# Substitutions in a nanobody against a Bacillota winged helix DNA-binding protein

Target sequence: MNELNEQILDAWIQLTTAINNERIVSEMPLNEALICRMLYHNKERNITATDLCGWTKMQKSQMNRTLISMEQKGWIHRQRSEKDKRQIFIVLNEDKMILYREQHEHILSIVNKLVDRIGEENANQALKLFNLIAQIAGEEIV

Starting nanobody, numbered sequentially: DVQLQASGGGSVQAGGSLRLSCVASQNIDYFSVFGWYRQVPGSQRERVALIAKKGSGAAGSVEGRFTISRDNAKNSIYLQMNNLKPEDSAVYYCRALHDSEYWGQGTQVTVSS

Co-folded model of the target and the binder:
């Protein structure tokens, strides 16, 4: 029983270490990359911090701190609504869109190499397990 | 398979200019992003300039001295390098991205003071 759990933990640590050694993590924190992803793929809408919280499942205080950091780094700016000046929209800066696209395509190239090496059947099984684990973690299985 | 051939490097005195070329083995409209990167021995590759598949979104770099451009008819991506400085000396690599990434073999740029 403990042997399997120790093996899973060791594998998780090794995987996390390998992901961190790729340049993906060194360029942008995961939370910021997720927010950029949501803003980029929904850029035709007016997007609020509340929308981002719903999509990312981040808590409001964590979202606020993350947005401040992204604004300081020049990834986003805030835009007041012309109709309701109390309403604030989050906008991905245009000069950063190509940088996001480069980073996104780089991540996809790594995923593509992984899928090629493990095979599509194994990749589909991993996808199912990752989605299940994410669902369970979101349900607080403490 | 996609092949990228980088060329146009060489030796130049400080203040000079060079134009690097990267020729792709297939239609460059296929790729989402192209870039130029440079590397000095013992260091990581550094992003120099990016250009998107279409229109707007091109990014120049290095204090506004370098400009990336593309010529779809020649399947080529260019890096115009102006007002070169000795610290610009490096191997310059082109890169193409769409689901996979492809690198050129590199072209040496040497800038003497």
């Amino acid at each position: 029983m403990n042997e399997l759990n120790e093996q899973i933990l060791d594998a998780w640590i090794q995987l996390t270490t390998a992901i961190n050694n790729e340049r993906i993590v060194s360029e942008m924190p995961l939370n910021e990359a997720l927010i950029c992803r949501m803003l980029y793929h929904n850029k035709e809408r007016n997007i609020t911090a509340t929308d981002l919280c719903g999509w990312t499942k981040m808590q409001k205080s964590q979202m606020n701190r993350t947005l401040i950091s992204m604004e300081q780094k020049g990834w986003i700016h805030r835009q007041r609504s012309e109709k309701d000046k109390r309403q604030i929209f989050i906008v991905l800066n245009e000069d950063k869109m190509i940088l996001y696209r480069e980073q996104h395509e780089h991540i996809l190239s790594i995923v593509n190499k992984l899928v090629d090496r493990i095979g599509e059947e194994n990749a589909n099984q991993a996808l199912k397990l990752f989605n299940l684990i994410a669902q369970i973690a979101g349900e607080e299985i403490v | 398979d996609v092949q990228l051939q980088a060329s146009g490097g060489g030796s130049v005195q400080a203040g000079g200019s060079l134009r690097l070329s990267c020729v792709a083995s297939q239609n460059i409209d296929y790729f989402s992003v192209f870039g130029w990167y440079r590397q000095v021995p013992g260091s990581q590759r550094e992003r120099v300039a990016l250009i998107a598949k279409k229109g707007s979104g091109a990014a120049g770099s290095v204090e506004g001295r370098f400009t990336i451009s593309r010529d779809n008819a020649k399947n080529s991506i260019y890096l115009q390098m102006n007002n070169l400085k000795p610290e610009d000396s490096a191997v310059y690599y082109c890169r193409a991205l769409h689901d996979s990434e492809y690198w050129g073999q590199g072209t040496q740029v040497t800038v003497s003071s």

All structures and binding outcomes described here were computed, and none was measured.

## Ser32Gly

In the starting design, the initial lead, Ser32 of CDR1 hydrogen-bonded to and packed against the target's Glu105. With glycine there, the nanobody was less likely to bind, by the model. Position 32 lost its contact, and CDR3 loosened at the target's Glu105 and Ser109, suggesting that the side chain helped seat both loops.

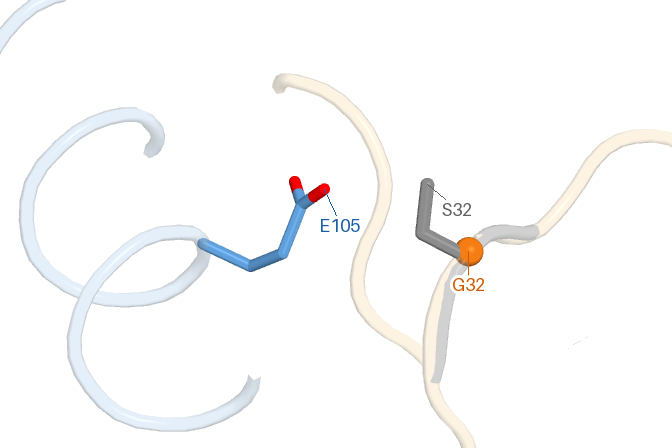
Ser32Gly beside the target's Glu105, with the old side chain gray, the new orange and target residues blue. Dashes in these pictures mark polar contacts in a single prediction; the text goes by what most predictions agree on, which may be fewer bonds.

## Ser32Thr, Leu50Tyr and Glu101Gly

Besides Ser32, this design replaced Leu50 of CDR2, which rested on the target's Ile98, Leu99 and Glu102, and Glu101 of CDR3, which hydrogen-bonded to its His106. The set was predicted to be very harmful. No reliable pose emerged, and the substitutions could not be separated.

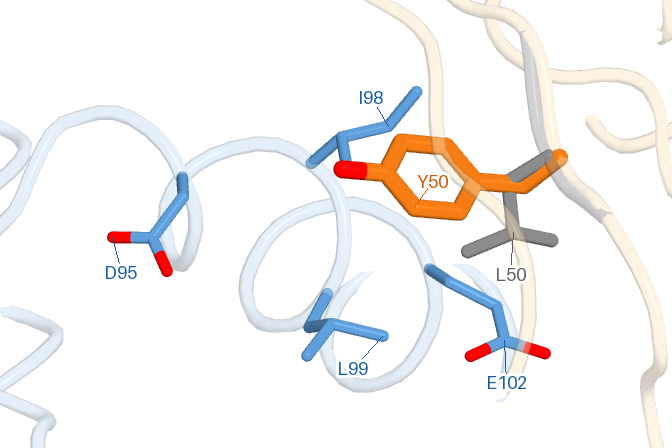
Leu50Tyr on the earlier pose, near the target's Asp95, Ile98, Leu99 and Glu102.

## Ile51Trp, Gly57Val and Ser100Gln

Ile51 and Gly57 of CDR2 only grazed the target's Ile98, while Ser100 of CDR3 hydrogen-bonded to its Asn112. The design scored far below the current lead and could not be placed confidently. The added bulk may have distorted CDR2.

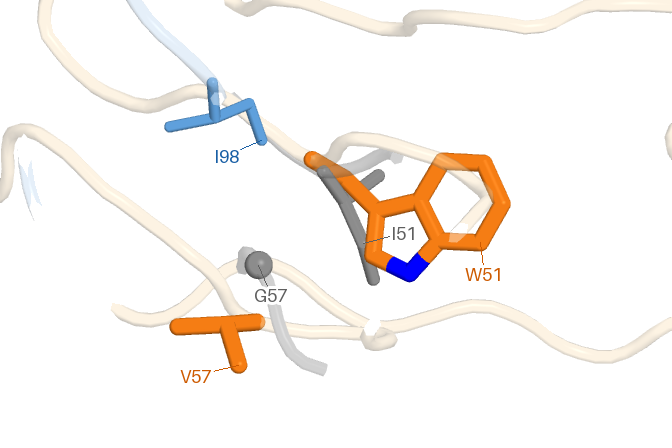
Gly57Val and Ile51Trp on the earlier pose, near the target's Ile98.

## Ser32Asp, Ile51Leu and Arg95Phe

Alongside Ser32 and Ile51, this design changed Arg95 of CDR3, which formed a salt bridge with the target's Glu102 and a hydrogen bond with its His106. Binding became much less likely, by the model, and the pose was uncertain. Removing a positive charge and adding a negative one probably suited this acidic helix poorly.

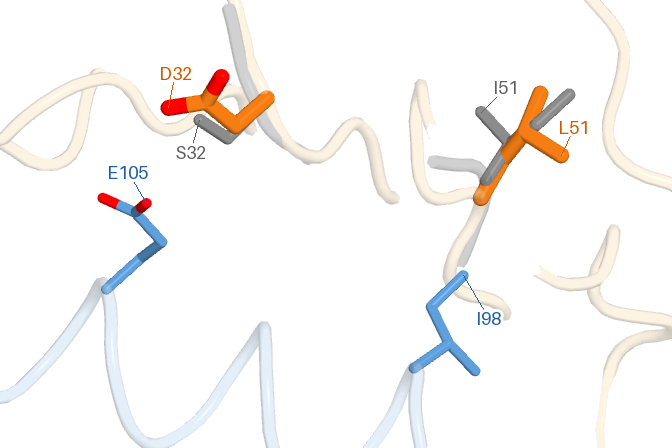
Ser32Asp and Ile51Leu on the earlier pose, with the target's Ile98 and Glu105.

## Ser32Val, Ala59Trp and Glu101Trp

Ser32 and Glu101 both made hydrogen bonds to the target, whereas Ala59 of CDR2 merely brushed its Ile98. Replacing all three was predicted to be very harmful. No dependable complex formed, perhaps because polar contacts were lost or the tryptophans did not fit.

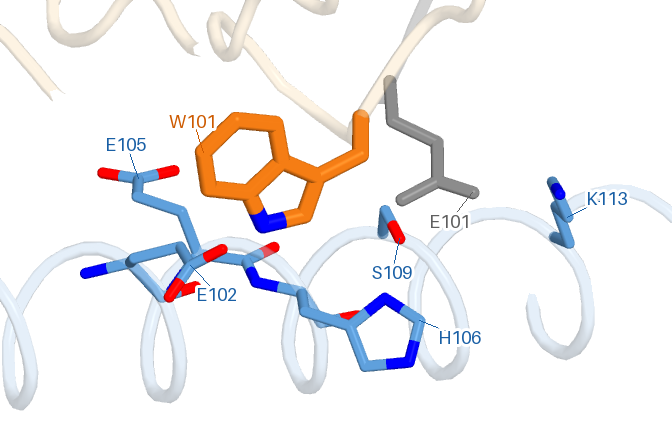
Glu101Trp on the earlier pose, near the target's Glu102, Glu105, His106, Ser109 and Lys113.

## His98Asn

His98 of CDR3 lay only lightly against the target's Glu105. The asparagine design scored below the current lead and lacked a trustworthy pose. So slight a contact did not explain this, although histidine may have supported the loop's shape.

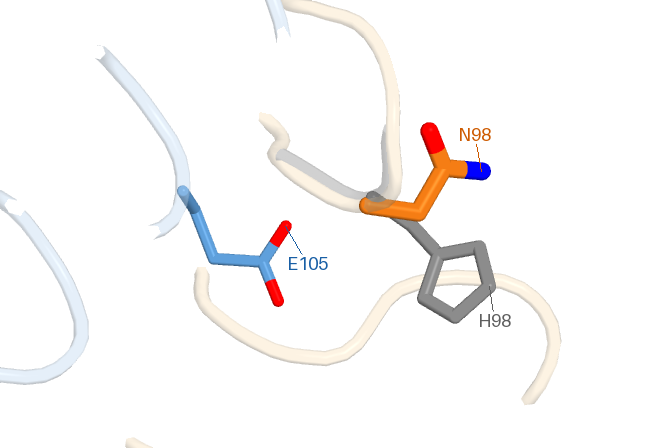
His98Asn on the earlier pose, beside the target's Glu105.

## Asp29Ser, Ala52Gly and Lys54Asp

Ala52 of CDR2 packed against the target's Ile98, while Asp29 and Lys54 had no lasting contacts. Together the substitutions were predicted to be helpful, and this design became the current lead. Gly52 only skimmed the target's Ile98, which the nanobody's Val33 now packed against. Ser29 and Asp54 made no stable contact, though reversing the charge at 54 may have suited the target's nearby Arg101.

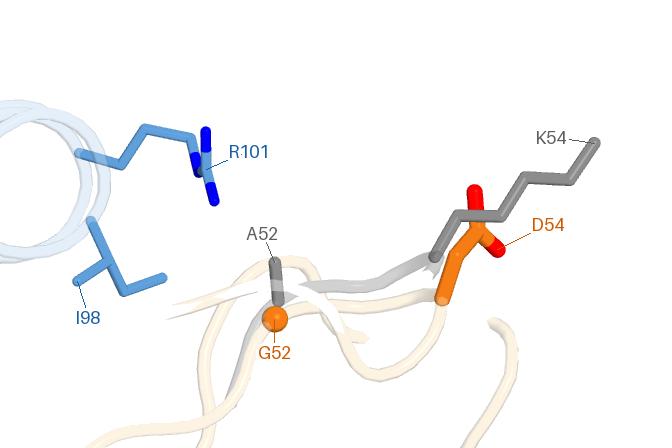
Ala52Gly and Lys54Asp near the target's Ile98 and Arg101.

## Ala58Tyr

Ala58 of CDR2 made glancing contact with the target's Asp95 and Ile98. Tyrosine made binding more likely, by the model, and was carried forward. Tyr58 itself had no consistent contact, but Asp54 now hydrogen-bonded to and packed against the target's Tyr40. The benefit probably came from repositioning CDR2, even though Lys53 approached the target's like-charged Arg101.

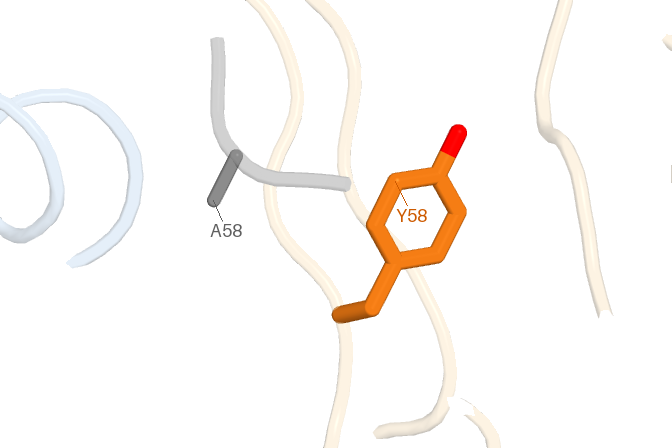
Ala58Tyr, with the old binder laid onto the new pose and no target residue close enough to draw.

## Ile51Val, Arg95Lys and Glu101Val

Ile51 was marginal to the interface, but Arg95 and Glu101 both hydrogen-bonded to the target's His106, and Arg95 also paired with its Glu102. This design scored below the current lead. Lys95 preserved the salt bridge, yet both bonds to His106 disappeared. New packing there by the nanobody's Leu97 apparently did not compensate.

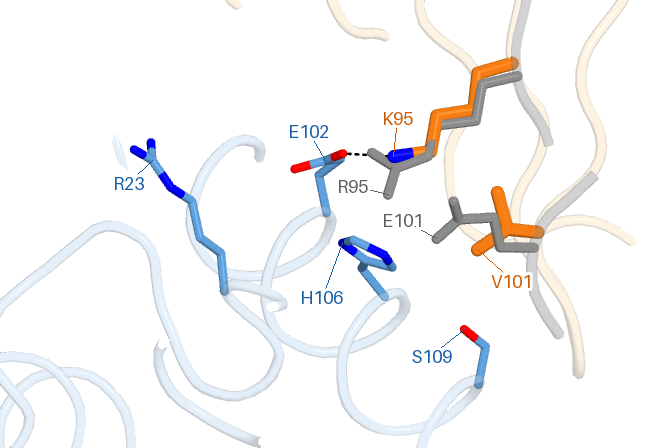
Arg95Lys and Glu101Val with the target's Arg23, Glu102, His106 and Ser109.

## Ser32His

Ser32 still bonded to and packed against the target's Glu105. Histidine was predicted to be harmless but no better, so the current lead stayed. His32 hydrogen-bonded to and packed against both Arg101 and Glu105 of the target, and Lys53 no longer sat close to that arginine. These apparent gains brought no net benefit.

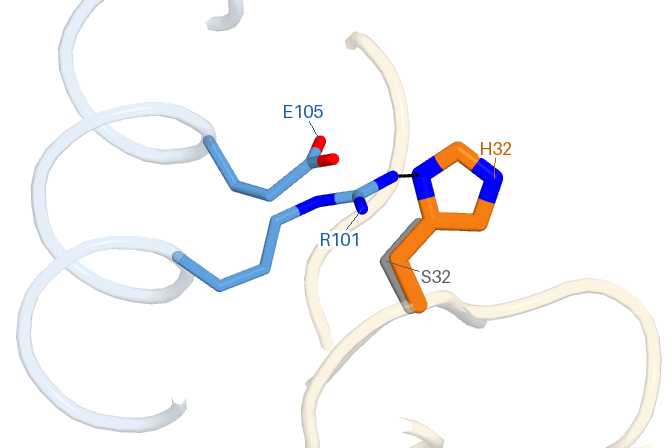
Ser32His with the target's Arg101 and Glu105.

## Gly52Tyr, Ser56Phe and Leu97Thr

Gly52 and Ser56 of CDR2 skirted the target's Ile98, and Leu97 of CDR3 packed against its Glu102 and Glu105. The resulting nanobody was far less likely to bind, by the model, and had no credible pose. Crowding by the two rings or loss of the leucine's packing could have been responsible.

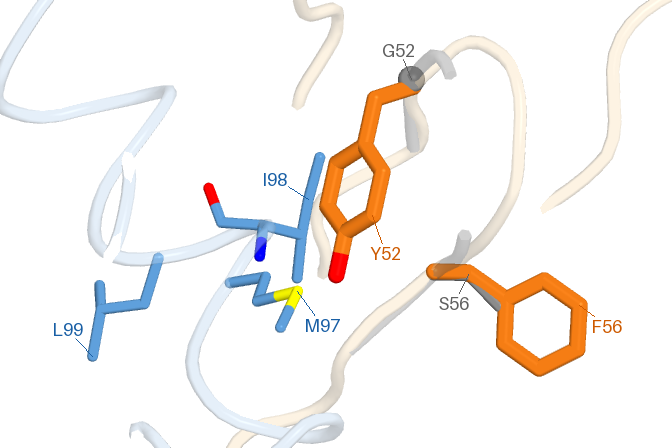
Gly52Tyr and Ser56Phe on the earlier pose, near the target's Met97, Ile98 and Leu99.

## Ser56Ile, Gly57Ala and Asp99Gly

Ser56 and Gly57 lay at the edge of the target's Ile98, while Asp99 of CDR3 by now only brushed its Glu105, Leu108, Ser109 and Asn112. The design scored above the current lead and replaced it. Gly99 made backbone hydrogen bonds to the target's Glu105 and Asn112, and Glu101 gained one to its Ser109. Ile56 and Ala57 remained peripheral, and Val33 lost its packing on the target's Ile98. Removing an acid near Glu105 plausibly let CDR3 settle, although that substitution was not tested alone.

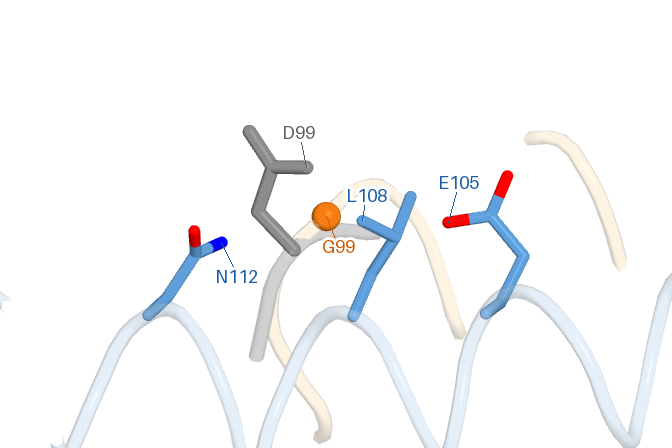
Asp99Gly with the target's Glu105, Leu108 and Asn112.

## Ser32Tyr, Phe34Leu and Ser100Asn

Ser32 now packed against the target's Arg101 as well as bonding to its Glu105. Phe34 had no regular target contact, and Ser100 grazed the target's Ser109 and Asn112. The design scored level with the current lead and was not kept. Tyr32 retained the packing without the hydrogen bond, while Gly99 gained a backbone bond to the target's Ser109.

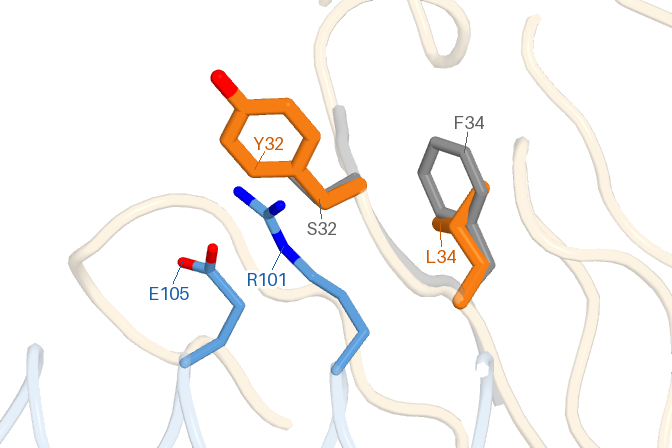
Ser32Tyr and Phe34Leu, with the target's Arg101 and Glu105.

## Ser32Thr, Ile51Phe and Gly99Asp

This design altered Ser32, the peripheral Ile51, and Gly99, whose backbone bonded to the target's Glu105 and Asn112. The combination was predicted to be harmful. Thr32 packed without hydrogen-bonding, and Phe51 stayed marginal. Asp99 kept the backbone bond to the target's Glu105 and traded the one to Asn112 for one to Ser109. It also placed a negative charge beside Glu105, a likely contributor to the decline.

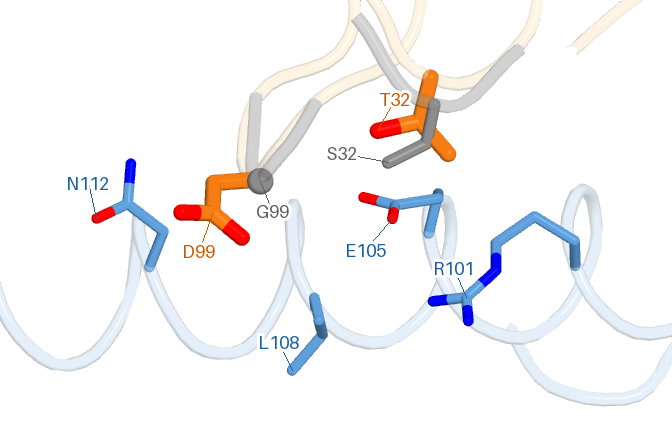
Gly99Asp and Ser32Thr with the target's Arg101, Glu105, Leu108 and Asn112.

## Ser32Tyr

Here only Ser32 changed, at its contact with the target's Arg101 and Glu105. Tyrosine was predicted to be neutral and was not adopted. It packed against both residues without the hydrogen bond, suggesting that packing could suffice here.

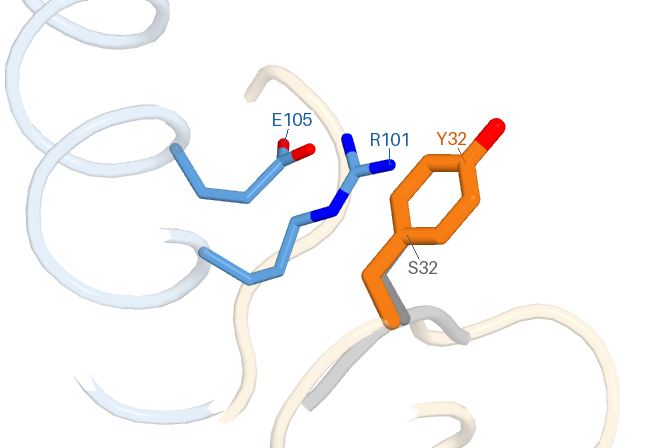
Ser32Tyr with the target's Arg101 and Glu105.

## Leu50Tyr

Leu50 sat against the target's Ile98, Leu99 and Glu102. With tyrosine as the sole substitution, the design scored far below the current lead. No convincing pose remained, probably because the ring was too large for this snug, largely hydrophobic site. It may also have accounted for the earlier decline with Ser32Thr and Glu101Gly.

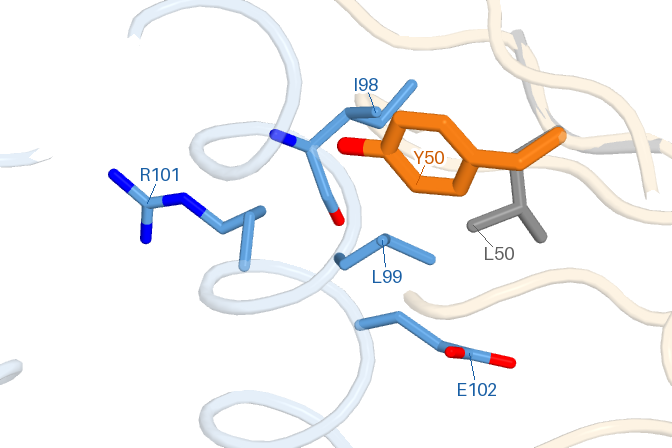
Leu50Tyr on the earlier pose, near the target's Ile98, Leu99, Arg101 and Glu102.

## The final design and the target's preferences

The best design carried Asp29Ser, Ala52Gly, Lys54Asp, Ser56Ile, Gly57Ala, Ala58Tyr and Asp99Gly. It was far more likely to bind than the start, by the model, with moderate confidence in the interface.

Final sequence: DVQLQASGGGSVQAGGSLRLSCVASQNISYFSVFGWYRQVPGSQRERVALIGKDGIAYAGSVEGRFTISRDNAKNSIYLQMNNLKPEDSAVYYCRALHGSEYWGQGTQVTVSS

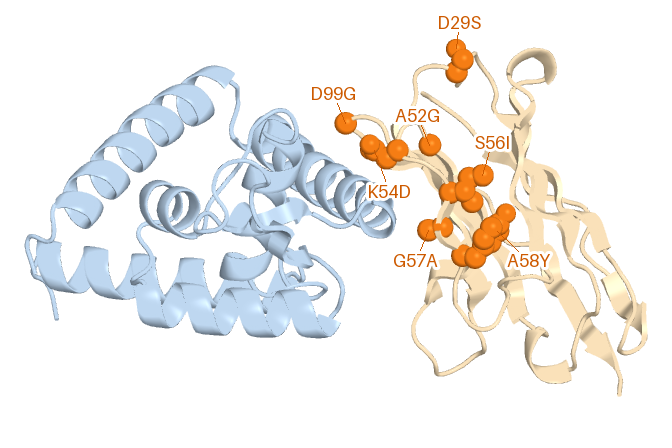
The final complex, with the target pale blue, the nanobody pale orange and the substituted side chains as orange spheres.

The predictions favored a binder organized around the target's Glu102, with salt bridges from Arg47 and Arg95, a hydrogen bond from Tyr37, and packing from Val33, Leu50 and Leu97. Arg47 also paired with the target's Glu27. In CDR2, they favored leucine at 50 against the target's Ile98 and Leu99, and an acid at 54, which ultimately bonded to its Tyr40 and formed salt bridges with its Lys43 and Arg101. Tyr58 appeared to help indirectly.

In CDR3, the preferred designs kept His98, had Arg95 and Glu101 bonded to the target's His106, and used the Gly99 backbone to reach its Glu105 and Asn112. Position 32 accepted serine, histidine or tyrosine against that same glutamate. The predictions most clearly disfavored tyrosine at 50, glycine at 32 and asparagine at 98. Less directly, they argued against placing acids beside the target's Glu105 or giving up the hydrogen bonds to its His106.